# Tuning a nanobody against a CoA-binding protein

The target is a CoA-binding protein from a Leptospiraceae bacterium: MENVVLEKLKKKDLKIFLIGATNDKTKYGNTIYRDLKSKNIEVYGINPKATTIENDKAYHTIHEPNVKPDILNFVVPPKIGIEIIRDAINSGFDNFWLQPGAESEEIISLLEANKKNYLAHSCVMVQTR

The binder starts as this nanobody: DVQLVESGGGLVQPGGSLRLSCAASGRSFEFDNMGWFRQAPGKEREFVVAIDFIGRTKDAVSLEGRFTISRDNAKNTVYLQINSLRPEDTAVYYCASVPPGDHSFPTDPDDFDYWGQGTLVTVSS

Predicted starting complex, target first:
């Protein structure tokens, strides 16, 4: 039995919103962004304080890109991520990927209560090898 | 209960090599950032090397690349290879871990949650 979010990796024109993308090379949000770009995956960097990430256009919110993502991938601390997740749920986003360290019992309970698809304890860099 | 256990320490001649192991138990450490620290008598613990969960490594520049960390997640184990040993490398060597945050390479001892009891390495003079 395959996880619904994991199965999205098989899509031809996969679009990922990376929440927590950053220019700070000491953070996983930078590492993941560069990794996905090197694999020719269409990634949109979401960061409230950045207009560019690795010289690409970046977006301040999940609402700014004029495309529908297949996956929202979270690489922020749970206390930050949960507010963005509430917004995403209320806005009809359905597929949530929680990077290691981005999950919490509260976030998982919230996603389950709203019948959203999610994947936790898994790294998108590993799964896209 | 979470436990880290170092092994492989001992007496070694200058110029020799030694491989230390750190066996983790109590849960999977697959996603933890792991590090090696050392403490010589009368000194503070100092950073030696670290490895993040995706396999990237960082070492203390002063150690000139003589210390290499690796991990084997299937065995829940981290290793330290020490080459070209010198008398000043004599210390108790500690394995440490911390679950992932948004940063990949904590190097301050205060940033690590779990510690082993240490293994003594003595380099004869």
């Amino acid at each position: 039995m395959e996880n619904v979010v994991l199965e999205k990796l098989k899509k031809k024109d996969l679009k990922i919103f990376l929440i927590g993308a950053t220019n700070d090379k000491t953070k996983y949000g930078n590492t993941i962004y560069r990794d996905l770009k090197s694999k020719n995956i269409e990634v949109y960097g979401i960061n409230p304080k950045a207009t560019t990430i690795e010289n690409d256009k970046a977006y301040h919110t999940i609402h700014e890109p004029n495309v529908k993502p297949d996956i929202l991938n979270f690489v922020v601390p749970p206390k930050i991520g949960i507010e963005i997740i509430r917004d995403a749920i209320n806005s009809g986003f359905d597929n949530f990927w929680l990077q290691p360290g981005a999950e919490s019992e509260e976030i998982i309970s919230l996603l389950e209560a709203n019948k959203k698809n999610y994947l936790a304890h898994s790294c998108v860099m590993v799964q896209t090898r | 209960d979470v436990q880290l256990v170092e092994s492989g320490g001992g007496l070694v001649q200058p110029g020799g090599s030694l491989r230390l192991s750190c066996a983790a138990s109590g849960r999977s450490f697959e996603f933890d950032n792991m590090g090696w620290f050392r403490q010589a008598p009368g000194k503070e613990r100092e950073f030696v090397v670290a490895i993040d969960f995706i396999g990237r490594t960082k070492d203390a520049v002063s150690l000139e690349g003589r210390f290499t960390i690796s991990r084997d997640n299937a065995k829940n184990t981290v290793y330290l290879q020490i080459n070209s040993l010198r008398p000043e490398d004599t210390a108790v060597y500690y394995c440490a871990s911390v679950p992932p945050g948004d940063h990949s390479f904590p190097t301050d001892p205060d940033d690590f949650d779990y510690w082993g009891q240490g293994t003594l390495v003595t380099v004869s003079s």

Numbering runs sequentially along each chain. The target site combines helical residues (Tyr28, Thr31, Met125, Val126) with loop residues, including Lys25 through Lys27, Pro77, Pro100, Gly101, His121 and Cys123. All three binder loops, CDR1 to CDR3, reach it.

Every structure and effect here comes from computation, not experiment. Each step modifies the parent sequence, the best design so far, and is kept only if it ranks higher.

## Step 1

Problem: What happens with Ile54 to Gln and Arg56 to Gln in CDR2, plus Pro100 to Gln in CDR3?

Solution: The design ranks lower. No reliable complex emerges, so one can only infer that the original packing against target Met125, Thr31 or Pro100 matters.

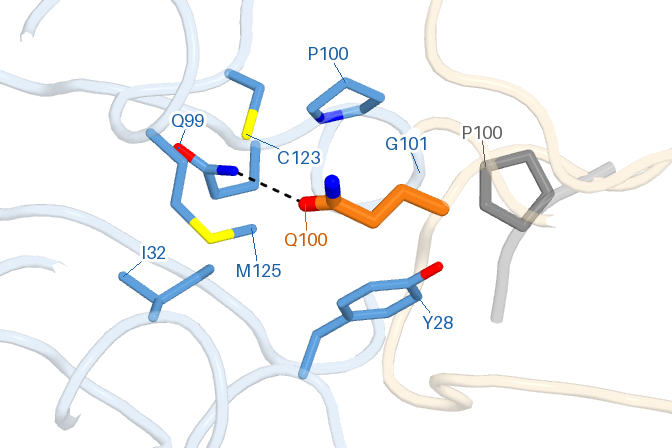
Binder Pro100 (gray) to Gln (orange), with target residues including Tyr28 and Pro100 in blue. The close-ups each come from a single predicted structure, whose polar contacts are dashed; the text goes by what most predictions agree on, which may be fewer bonds.

## Step 2

Problem: What does binder Pro100 to Ala do alone?

Solution: It is predicted to be harmless, and the parent stays. Alanine only grazes target Pro100, where proline packs, but new contacts with target Arg129 and Thr26 may compensate.

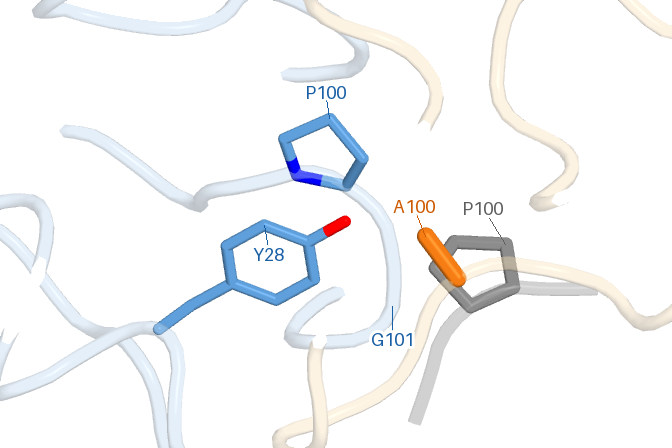
Binder Pro100 to Ala, beside target Tyr28, Pro100 and Gly101.

## Step 3

Problem: How does Phe53 to Tyr in CDR2 fare alongside Asp102 to Glu and His103 to Glu in CDR3?

Solution: Predicted binding is much stronger, and this becomes the parent sequence. Tyr53 keeps the aromatic packing against target Tyr28, Pro100 and Cys123. The longer Glu102 reaches target Pro77, losing the salt bridge to Lys27 but retaining the backbone hydrogen bond to Tyr28. Glu103 only brushes target Lys27, where histidine rests. This step alone cannot apportion credit.

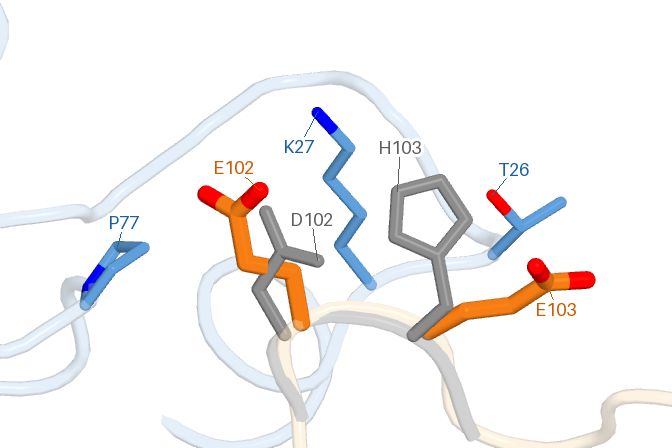
Asp102 to Glu and His103 to Glu, near target Thr26, Lys27 and Pro77.

## Step 4

Problem: What follows from binder Tyr53 to Arg, Pro100 to Phe and Glu102 to Gln?

Solution: The predicted effect is strongly negative, with no convincing binding arrangement. Added charge or bulk around target Pro100 could be responsible, as could losing the acid beside target Lys27.

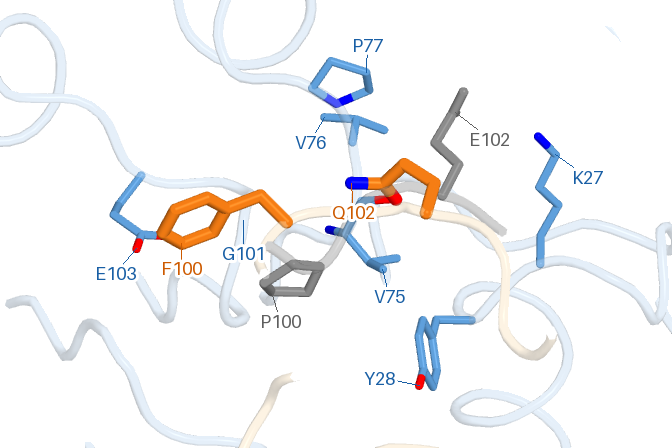
Glu102 to Gln and Pro100 to Phe, near target Lys27, Tyr28 and Pro77.

## Step 5

Problem: How does Tyr53 to Gln compare?

Solution: It ranks lower. Glutamine gains a backbone hydrogen bond with target Tyr28 but stops packing against Pro100 and Cys123, a nonpolar patch that probably suits a ring.

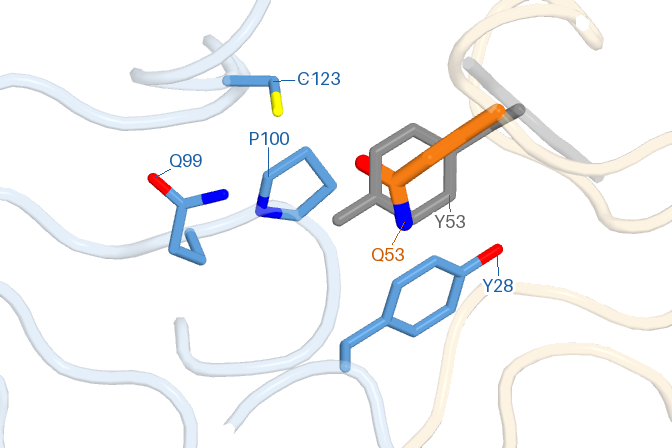
Tyr53 to Gln, facing target Tyr28, Pro100 and Cys123.

## Step 6

Problem: What is the effect of Asp52 to Gly in CDR2?

Solution: It is predicted to weaken binding. Without a side chain, this position nearly loses touch with target Tyr28. Contacts gained elsewhere apparently do not compensate, and glycine may also loosen the loop.

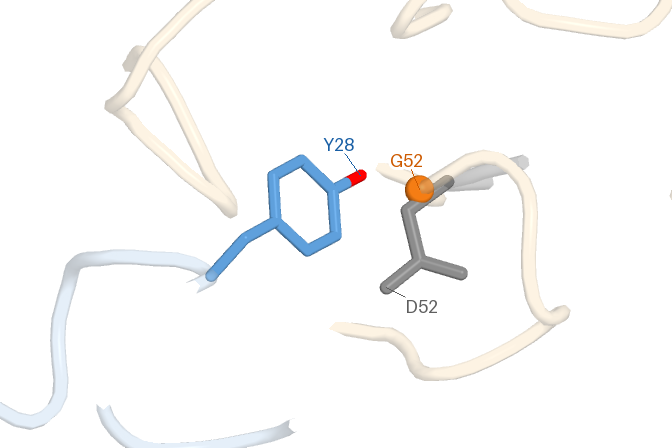
Asp52 to Gly, beside target Tyr28.

## Step 7

Problem: What if CDR2 takes Asp52 to Val, Ile54 to Leu and Arg56 to Trp?

Solution: The design ranks far lower and cannot be placed confidently. Hydrophobic replacements for the charged residues beside target Tyr28 and Thr31 may fit poorly, though no substitution is isolated.

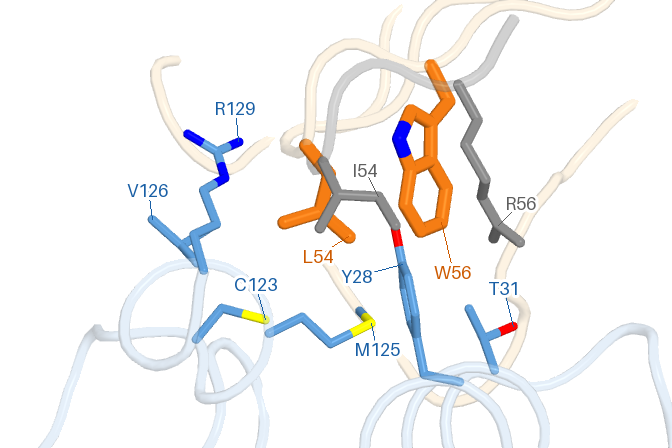
Ile54 to Leu and Arg56 to Trp, near target Thr31 and Met125.

## Step 8

Problem: What does the reversal Tyr53 to Phe do?

Solution: Predicted binding is weaker. The ring still meets target Tyr28 and Cys123 but no longer packs against Pro100. The hydroxyl may help seat it, suggesting that Tyr53 contributes to the gain in step 3.

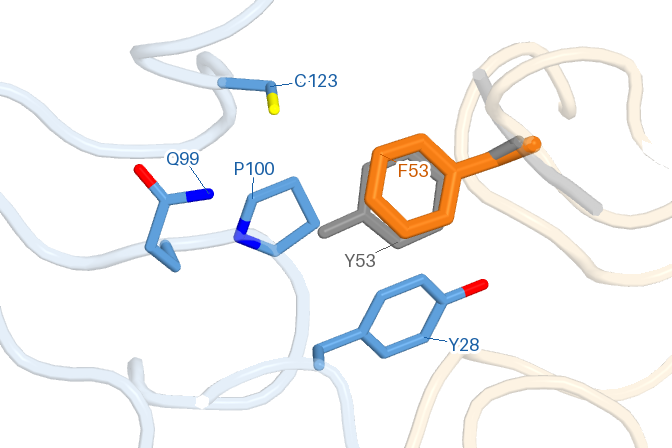
Tyr53 to Phe, facing target Tyr28, Pro100 and Cys123.

## Step 9

Problem: How does Ile54 to Met fare in CDR2?

Solution: It is predicted to be harmful. Methionine keeps target Met125 and adds Cys123 and Val126, so the contacts do not explain the loss.

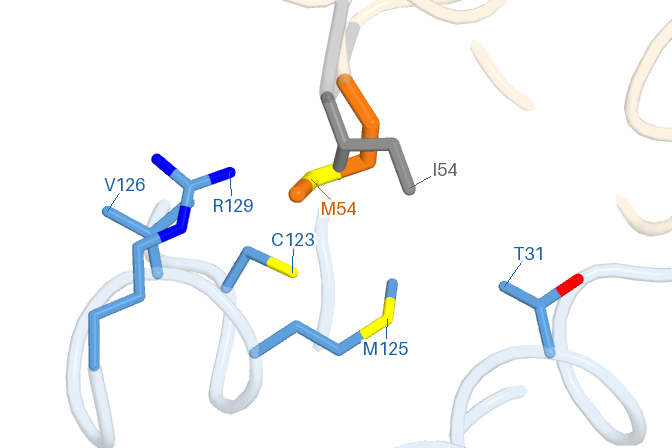
Ile54 to Met, near target Cys123, Met125 and Val126.

## Step 10

Problem: What comes of Ser104 to Met in CDR3?

Solution: The predicted effect is neutral, so serine stays. Methionine extends the packing from target Tyr28 to Thr26, Lys27 and Thr31. Meanwhile binder Arg56 loses its hydrogen bond and packing with target Thr31, perhaps cancelling the benefit.

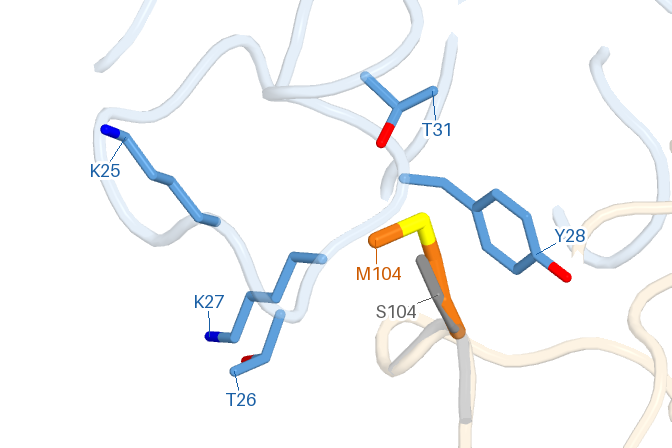
Ser104 to Met, along target Thr26, Lys27, Tyr28 and Thr31.

## Step 11

Problem: What about Asn33 to Thr in CDR1?

Solution: It is predicted to be helpful and joins the parent sequence. A hydrogen bond to target Tyr28 disappears, while binder Pro100 settles against target Gly101. The shorter side chain may give the neighboring loops room to adjust.

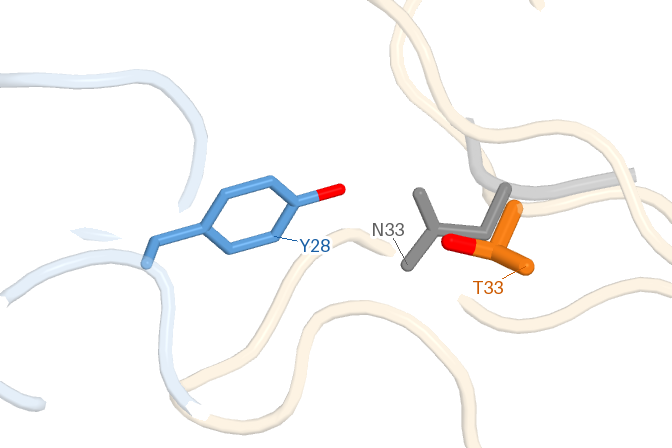
Asn33 to Thr, beside target Tyr28.

## Step 12

Problem: How do binder Tyr53 to Leu, Arg56 to His and Glu103 to Thr act together?

Solution: The design ranks lower. Leu53 misses target Pro100, and His56 loses the hydrogen bond to target Thr31. These losses plausibly outweigh gains such as Thr103 packing against target Thr26.

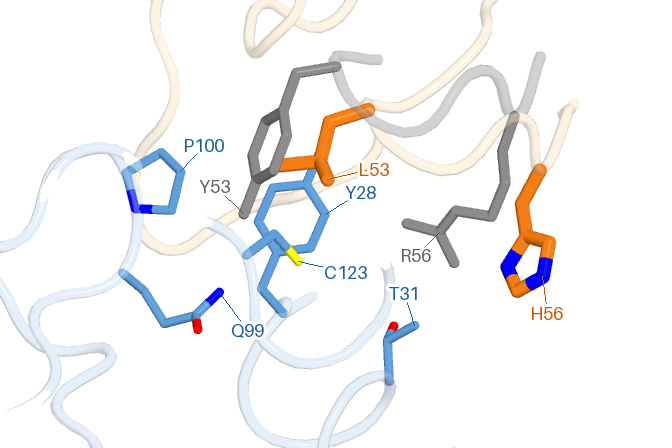
Tyr53 to Leu and Arg56 to His, near target Tyr28, Thr31 and Cys123.

## Step 13

Problem: What does Phe31 to Tyr do in CDR1?

Solution: The predicted effect is negative. The ring keeps target Pro100 but loses His121, and binder Pro100 leaves target Gly101. An added hydroxyl seems unsuited to this spot.

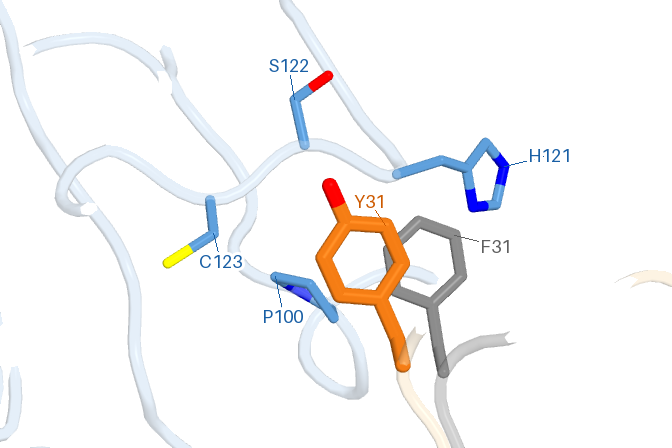
Phe31 to Tyr, near target Pro100 and His121.

## Step 14

Problem: How does binder Ser104 to Tyr compare?

Solution: Predicted binding is much weaker. Tyrosine adds a hydrogen bond to the target's Lys25 backbone and packing against Thr26 and Lys27, so the contacts offer no explanation. Its rigid ring may strain the loop.

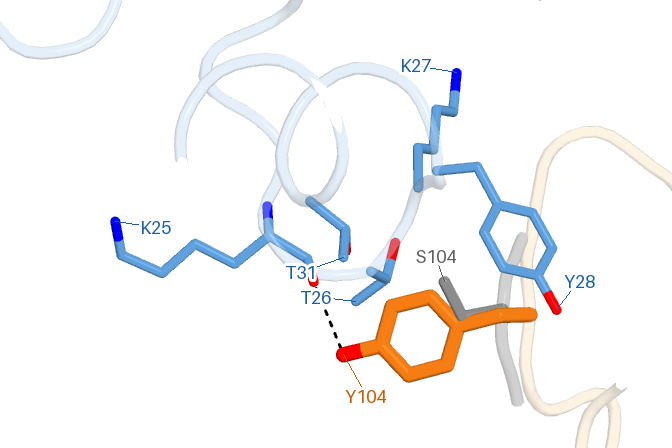
Ser104 to Tyr, along target Lys25 through Tyr28.

## Step 15

Problem: What happens with Asp52 to Trp in CDR2?

Solution: The design ranks far lower, and no dependable complex is modelled. Aspartate only skims target Tyr28 in this parent, but the space is probably too small for tryptophan.

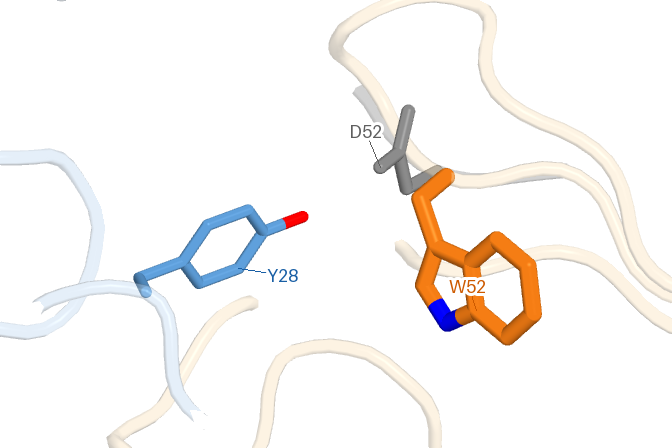
Asp52 to Trp, beside target Tyr28.

## Step 16

Problem: What does Ser104 to Met do in the current parent?

Solution: It is predicted to strengthen binding and is carried forward. Methionine again covers target Thr26, Lys27, Tyr28 and Thr31, now without costing binder Arg56 its hydrogen bond. Binder Asp52 gains a hydrogen bond to target Tyr28, although packing against target Gly101 is lost. Only binder Thr33 differs from step 10, so the benefit appears to depend on it.

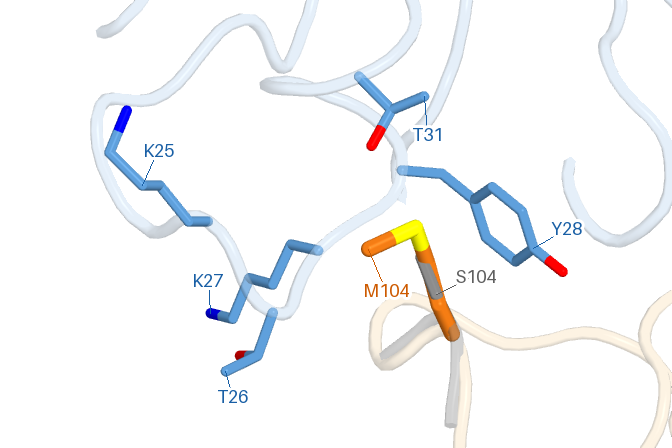
Ser104 to Met, beside target Thr26, Lys27, Tyr28 and Thr31.

## Step 17

Problem: What is the effect of Lys58 to Trp in CDR2?

Solution: It is predicted to be very harmful. Neither residue touches the target consistently, and binder Glu103 even gains contacts with target Thr26 and Lys27. The cause is unclear, possibly a change in loop shape.

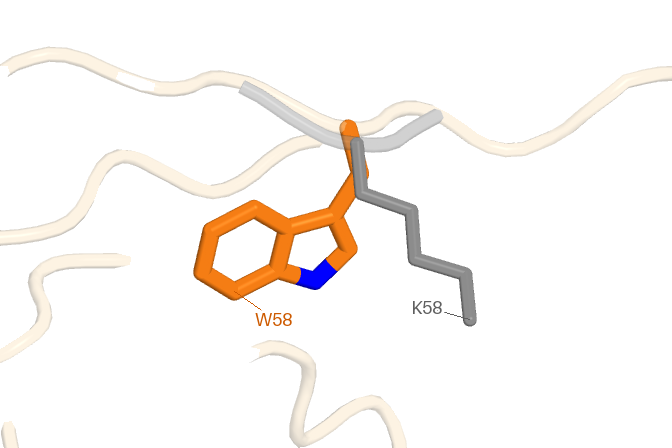
Lys58 to Trp, with no target residue close enough to draw.

## Step 18

Problem: What follows from binder Tyr53 to Ile, Pro100 to Ile and Met104 to Asp?

Solution: The design ranks far lower. Ile53 loses target Tyr28 and Pro100, while Asp104 loses target Lys27 and Thr31. Ile100 adds packing against target Tyr28, apparently too little to compensate.

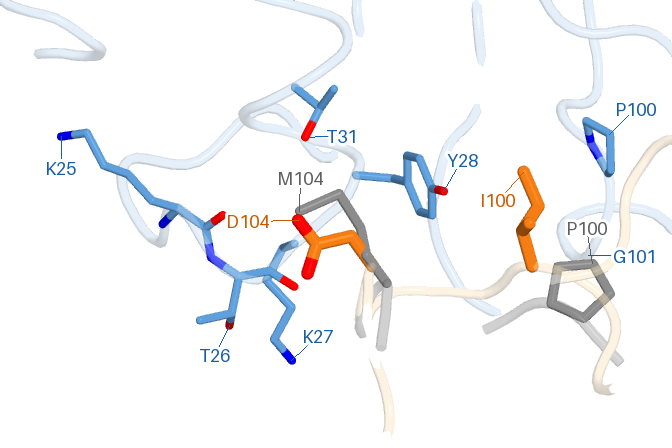
Met104 to Asp and Pro100 to Ile, near target Thr26, Tyr28 and Pro100.

## What this target wants

The best design comes from step 16: DVQLVESGGGLVQPGGSLRLSCAASGRSFEFDTMGWFRQAPGKEREFVVAIDYIGRTKDAVSLEGRFTISRDNAKNTVYLQINSLRPEDTAVYYCASVPPGEEMFPTDPDDFDYWGQGTLVTVSS

It carries Asn33 to Thr, Phe53 to Tyr, Asp102 to Glu, His103 to Glu and Ser104 to Met. It ranks far higher than the start, with a confidently predicted interface.

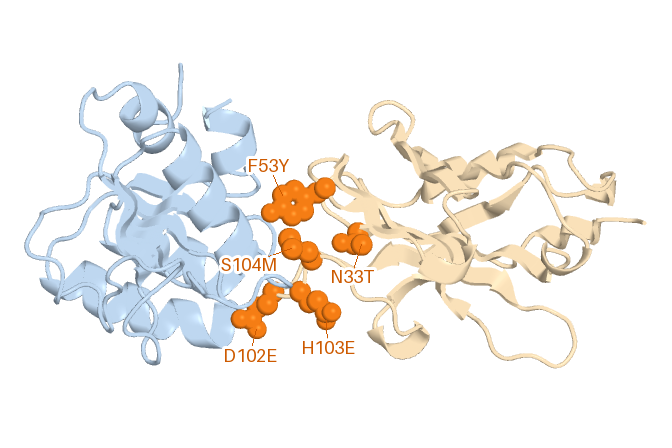
The final complex, with the target pale blue, the binder pale orange and substituted side chains as orange spheres.

The predictions favor a binder that surrounds target Tyr28 and covers the nonpolar patch beside it. Tyrosine at position 53 spans target Tyr28, Pro100 and Cys123, supported by binder Phe31, Ile54 and Pro100, although alanine is tolerated at 100. Binder Asp52 and Arg56 supply hydrogen bonds to target Tyr28 and Thr31, respectively.

In CDR3, Glu102 and Met104 pair their backbones with target Tyr28 and Thr26, while their long, flexible side chains reach target Pro77 and Thr31. Methionine is favored when the binder also carries Thr33.

The predictions disfavor replacing Tyr53, glycine or tryptophan at 52, tyrosine at 31 or 104, methionine at 54 and tryptophan at 58. Extra contacts alone do not ensure stronger predicted binding.